User: The target is a polyketide cyclase from Actinomycetota: MRTLASVTRESSASPSAFYARWVDHDSWREWSPDTEWARVEGEVRRGARGILKPVGGPRTAFEISELEPDRVYTDVSRMPGARLTFRHEVEPTPGGSRLTVLVTLEGPLSWLWARTAFAGFERSVPADLDRLVALVEAVHAR

The starting nanobody, numbered sequentially along its chain, is: DVQLQASGGGSVQAGGSLRLSCVASQNVSSFDVVGWYRQVPGSQRERVALIFKTIIGYAGSVEGRFTISRDNAKNSIYLQMNNLKPEDSAVYYCRAISDGSYWGQGTQVTVSS

Folding the sequences together gives this model.
Amino acid sequence: MRTLASVTRESSASPSAFYARWVDHDSWREWSPDTEWARVEGEVRRGARGILKPVGGPRTAFEISELEPDRVYTDVSRMPGARLTFRHEVEPTPGGSRLTVLVTLEGPLSWLWARTAFAGFERSVPADLDRLVALVEAVHAR
Amino acid sequence: DVQLQASGGGSVQAGGSLRLSCVASQNVSSFDVVGWYRQVPGSQRERVALIFKTIIGYAGSVEGRFTISRDNAKNSIYLQMNNLKPEDSAVYYCRAISDGSYWGQGTQVTVSS
Repeated sequence: MRTLASVTRESSASPSAFYARWVDHDSWREWSPDTEWARVEGEVRRGARGILKPVGGPRTAFEISELEPDRVYTDVSRMPGARLTFRHEVEPTPGGSRLTVLVTLEGPLSWLWARTAFAGFERSVPADLDRLVALVEAVHAR
Repeated sequence: DVQLQASGGGSVQAGGSLRLSCVASQNVSSFDVVGWYRQVPGSQRERVALIFKTIIGYAGSVEGRFTISRDNAKNSIYLQMNNLKPEDSAVYYCRAISDGSYWGQGTQVTVSS
């Protein structure tokens, strides 16, 4: 198993504001510029399946593996020889929220994907989280 | 790599004004987010003002008194601070987000009664 990114951020916005963005797949491209679109089949629930279309890459199937309202959203994407997991977690704090995003890669071809498609995740995953925090705080300024 | 150079801090009496500037090494239009944050000793860095694409947000404590703007021709981000109060005293940092998150050095603002 490889950790591609592990990032924690604080925000003045509430946990529910962040969770709402994670489960609103149509909104992902607003804060994740490498995402063209994402869709979930049917209701957003644990075990729901979806398709994510990255900029410059093929459509990728994913499954929601963890889902706890206002706390956890985890998706798992499958690709040849590897599985990519994005675990998003938010905890309440006295000042608002603490967010953690953990990105891991498993499988026999993980080393190849890590050096190619996912080589920039150490920079882009924290940048995406920073954009999400900025977006939520701009919309919920007060 | 993006480099941000903040300036324009200084000392001013309460009720006064200052204009902070932040010059970027890249075209400012390439940033998804630009903003100003501030920090007092012993506290976490807090958001003062942001531009997220077309959305502008301010901290409640500065709304109506501060204005964030950007000037693409000068690769600059500004914070106009009016009606300054002693509680506005802090080190102010500019920030930009593109392929990564980048911070300026910081410029001290001191507001005396």

Advisor: All structures and outcomes here are computed, and none is measured.

User: The first step is Y102L in the binder's CDR3, where Y102 hydrogen-bonds to target R123. What happens?

Advisor: It is expected to hurt, so the starting design remains the baseline. L102 makes no lasting contact, and binder R95 and S101 stop packing against target D130. The missing hydrogen bond probably matters.

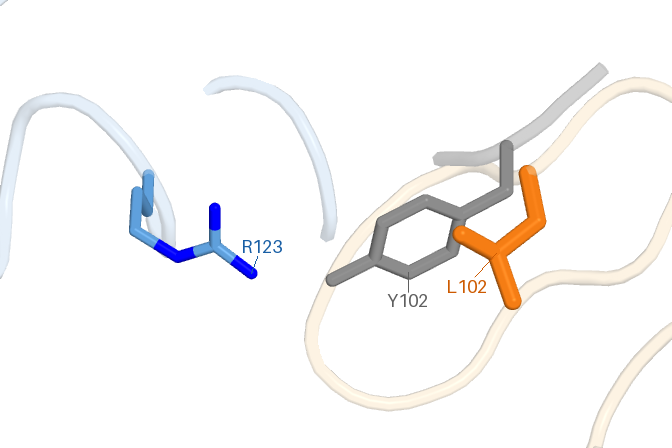
Y102L near target R123, with the old side chain gray, the new one orange and target residues blue. Dashes in these pictures mark polar contacts in a single prediction; the text counts only contacts that most of the models share.

User: What about G100Y? This CDR3 glycine only grazes target A127.

Advisor: Predicted affinity is higher, and Y100 joins the baseline. It brushes target R123 and A127, while binder S101 loses its packing on target D130. A side chain reaching R123 may be useful, though such light contacts explain little.

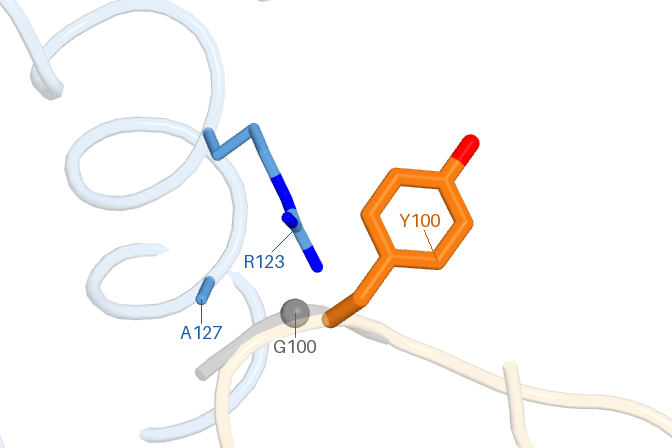
G100Y with target R123 and A127.

User: And A59K in CDR2, where alanine has no consistent target contact?

Advisor: This is predicted to strengthen binding and is carried forward. K59 lies against target R142, and binder I55 gains packing on target V139. Lysine and arginine are both positive, so any benefit likely comes from reach and packing.

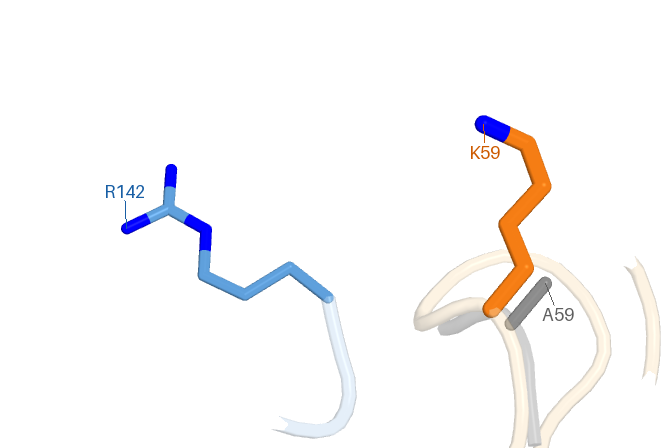
A59K with target R142.

User: Binder I56, also in CDR2, lightly touches target A138. How does I56Y fare?

Advisor: Predicted affinity is much lower. Y56 finds no stable contact and the nanobody shifts. Binder D1 gains a salt bridge to target R123, and binder R47 and F52 meet target A138, but packing is lost on target A134, E10 and E137. The ring may disturb how CDR2 sits.

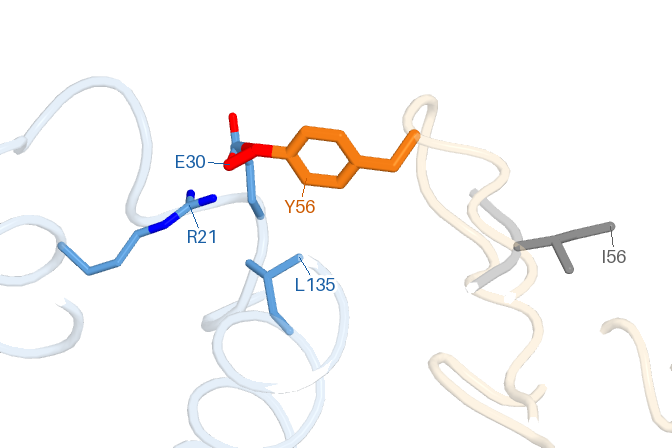
I56Y with target R21, E30 and L135, the old binder overlaid on the new pose.

User: What if that same isoleucine beside target A138 undergoes I56F?

Advisor: It is expected to hurt badly, so I56 stays. F56 also makes no lasting contact. Binder F52 trades target R131 for A138, binder I97 picks up R131, and binder V33 and Q44 lose their packing. Since both rings fare poorly, bulk or shape seems a likelier cause than tyrosine's hydroxyl.

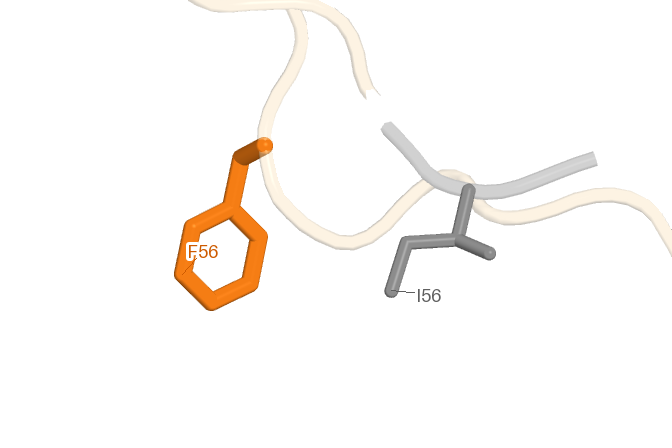
I56F, with the old binder overlaid on the new pose.

User: In CDR2, F52 rests against target R131, A134 and L135. What does F52H do?

Advisor: It is predicted to weaken binding sharply and is dropped. No reliable pose emerges. The smaller, more polar histidine probably covers this greasy helical patch poorly.

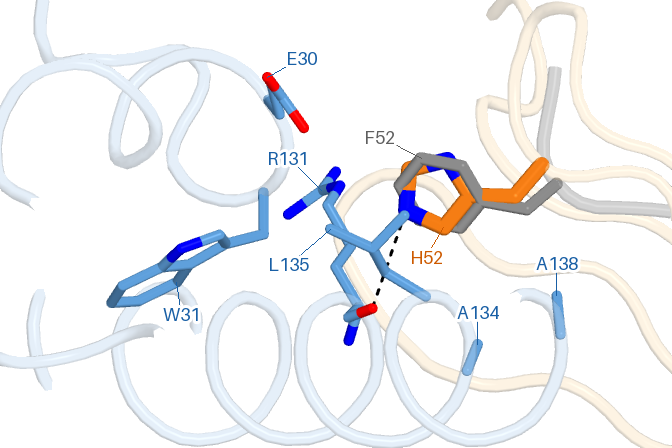
F52H with target E30, W31, R131, A134, L135 and A138.

User: Back at the tyrosine that hydrogen-bonds to target R123, what about Y102R?

Advisor: Predicted affinity is lower, and Y102 stays. R102 has no consistent partner, and binder Q44 and R47 lose packing on target E10 and E137. Like leucine, arginine cannot accept a hydrogen bond from R123 through its side chain, which may explain both results.

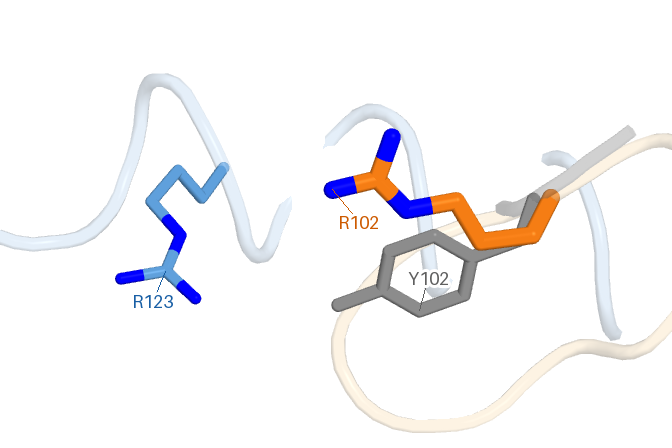
Y102R with target R123.

User: G57 in CDR2 just brushes target A138. How does G57E turn out?

Advisor: It is predicted to be very harmful, so glycine remains. The model cannot place the binder with confidence. Glutamate may be too large here, or repelled by nearby target E137.

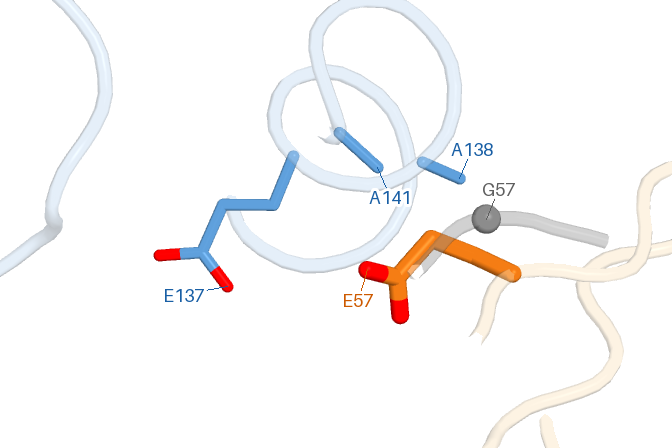
G57E with target E137, A138 and A141.

User: And S101R in CDR3? In the current baseline, the serine sits against target D130.

Advisor: Binding is predicted to weaken greatly, and the baseline stands. No dependable pose is found. Although arginine could pair with D130 in principle, there may be too little room, and target R9 is close.

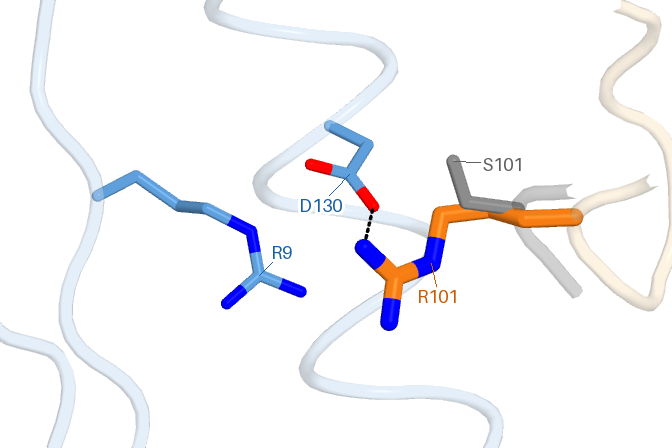
S101R with target R9 and D130.

User: What does G57S do to the glycine grazing target A138?

Advisor: It is predicted to be harmless but no better, so it is not adopted. S57 packs against A138 and binder I97 gains target R131, while binder I55 loses target V139. A small neutral side chain apparently fits where glutamate does not.

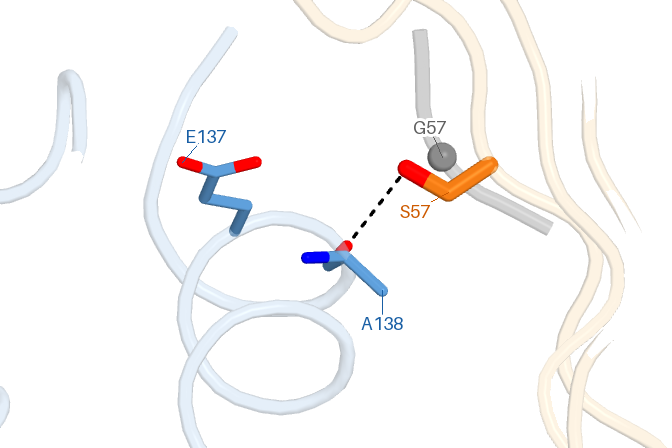
G57S with target E137 and A138.

User: How about S101Y, replacing the serine against target D130?

Advisor: Predicted affinity is far lower, and S101 is kept. Again the pose is uncertain. With both a charged and a neutral large residue faring badly, crowding is the simplest inference.

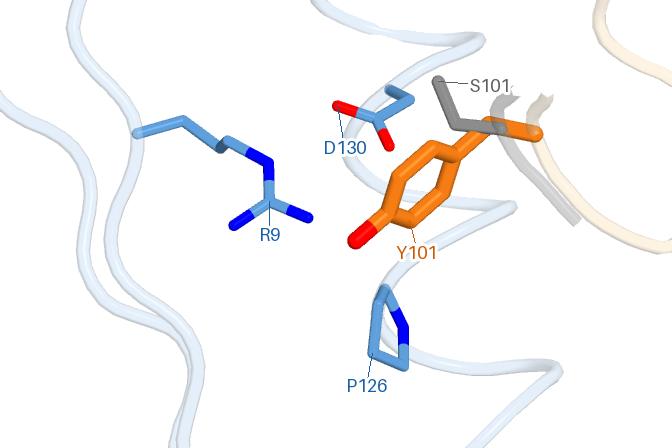
S101Y with target R9, P126 and D130.

User: What happens with F52T, at the ring lying on target R131, A134 and L135?

Advisor: It is expected to hurt considerably and is set aside. T52 only skims target A134, L135 and A138. Binder I97 gains target R131, but binder K53 loses its hydrogen bond to the target E30 backbone, and binder Q44 leaves target E10. Threonine seems too short to fill the space.

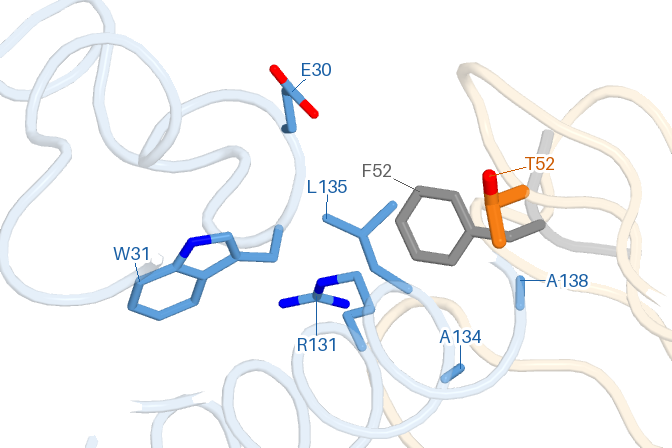
F52T with target E30, W31, R131, A134, L135 and A138.

User: L50 in CDR2 packs against target A134. What is the prediction for L50R?

Advisor: A large weakening of binding is predicted, so leucine stays. The nanobody adopts a different pose, with R50 forming a salt bridge to target D26. A long, charged side chain probably cannot be buried against A134.

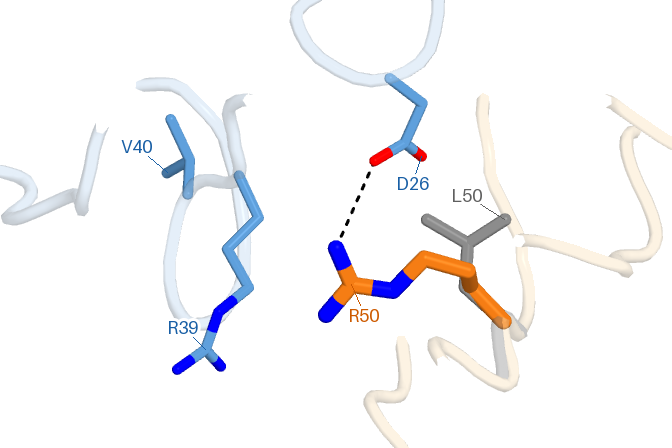
L50R with target D26, R39 and V40, the old binder overlaid on the new pose.

User: R95 in CDR3 packs on target D130 and forms a salt bridge with it, while lying near target R9. What about R95E?

Advisor: It is predicted to be strongly harmful, leaving the baseline unchanged. E95 holds no contact. Binder S101 gains a hydrogen bond to D130 and binder I97 meets target R131, but binder R47 and I55 lose packing. Turning attraction to D130 into repulsion likely outweighs any relief near R9.

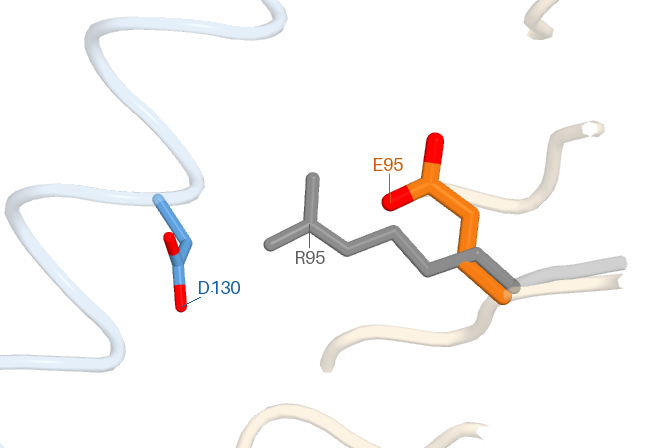
R95E with target D130.

User: In the current baseline, binder Y100 lies against target R123. How does Y100E do?

Advisor: It is expected to help and becomes the new baseline. E100 forms a salt bridge with R123, and binder G60 gains a backbone hydrogen bond to target A141. Tyrosine and glutamate both reach R123, but the opposite charge probably suits it better.

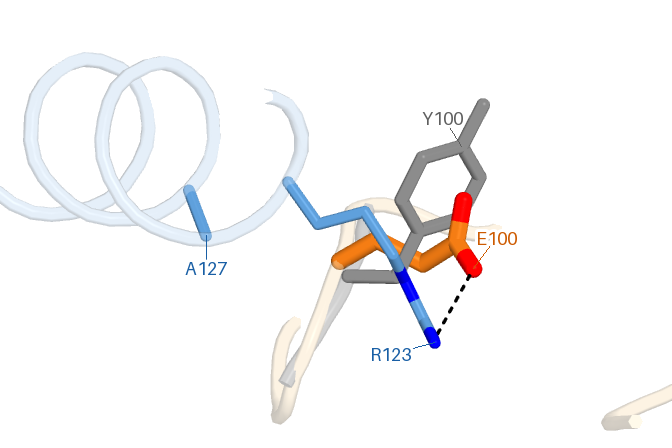
Y100E with target R123 and A127.

User: Binder F52 now contacts target W31 as well as R131, A134 and L135. What does F52I do?

Advisor: Predicted affinity falls steeply, so F52 stays. The model settles on no trustworthy pose. Isoleucine is hydrophobic too, which suggests this patch needs phenylalanine's size and flat shape.

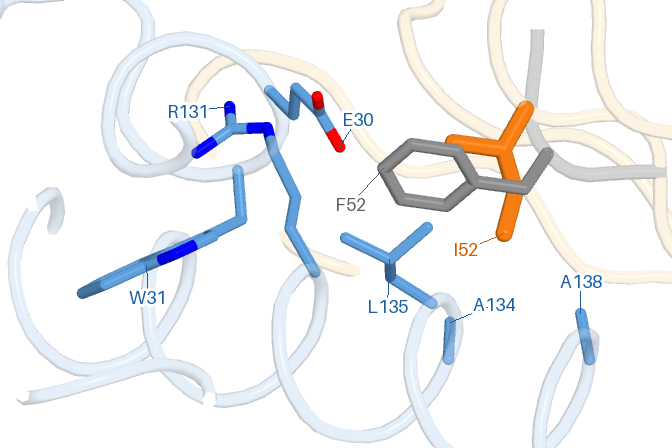
F52I with target E30, W31, R131, A134, L135 and A138.

User: Which design is best overall?

Advisor: Relative to the start, it carries A59K+G100E. Its predicted affinity is much higher and its modelled interface is confident, although K59 shows no persistent contact there. Its sequence is: DVQLQASGGGSVQAGGSLRLSCVASQNVSSFDVVGWYRQVPGSQRERVALIFKTIIGYKGSVEGRFTISRDNAKNSIYLQMNNLKPEDSAVYYCRAISDESYWGQGTQVTVSS

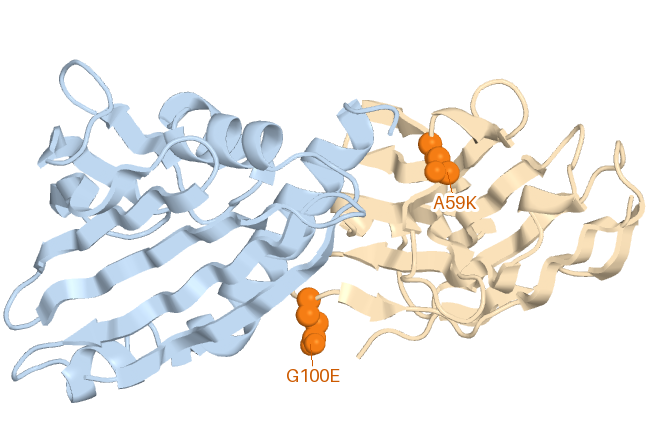
The final complex, with the target pale blue, the binder pale orange and side chains that differ from the start as orange spheres.

User: What does this target want from a binder?

Advisor: The predictions favor a hydrophobic core on the target's C-terminal helix: binder F52 over target W31, R131, A134 and L135, with binder L50 alongside on A134. Around it they favor complementary charges, with binder R95 facing target D130 and binder D99 and E100 facing target R123. Binder D32 pairs with target R131, and binder R47 and K53 hydrogen-bond to the target backbone, though these three and D99 are untested by replacement.

On the binder, the predictions also favor lysine at 59, tyrosine at 102, isoleucine at 56 and small residues at 57 and 101. They disfavor smaller or more polar residues at 52, arginine at 50, rings at 56, glutamate at 57 or 95, and bulk at 101.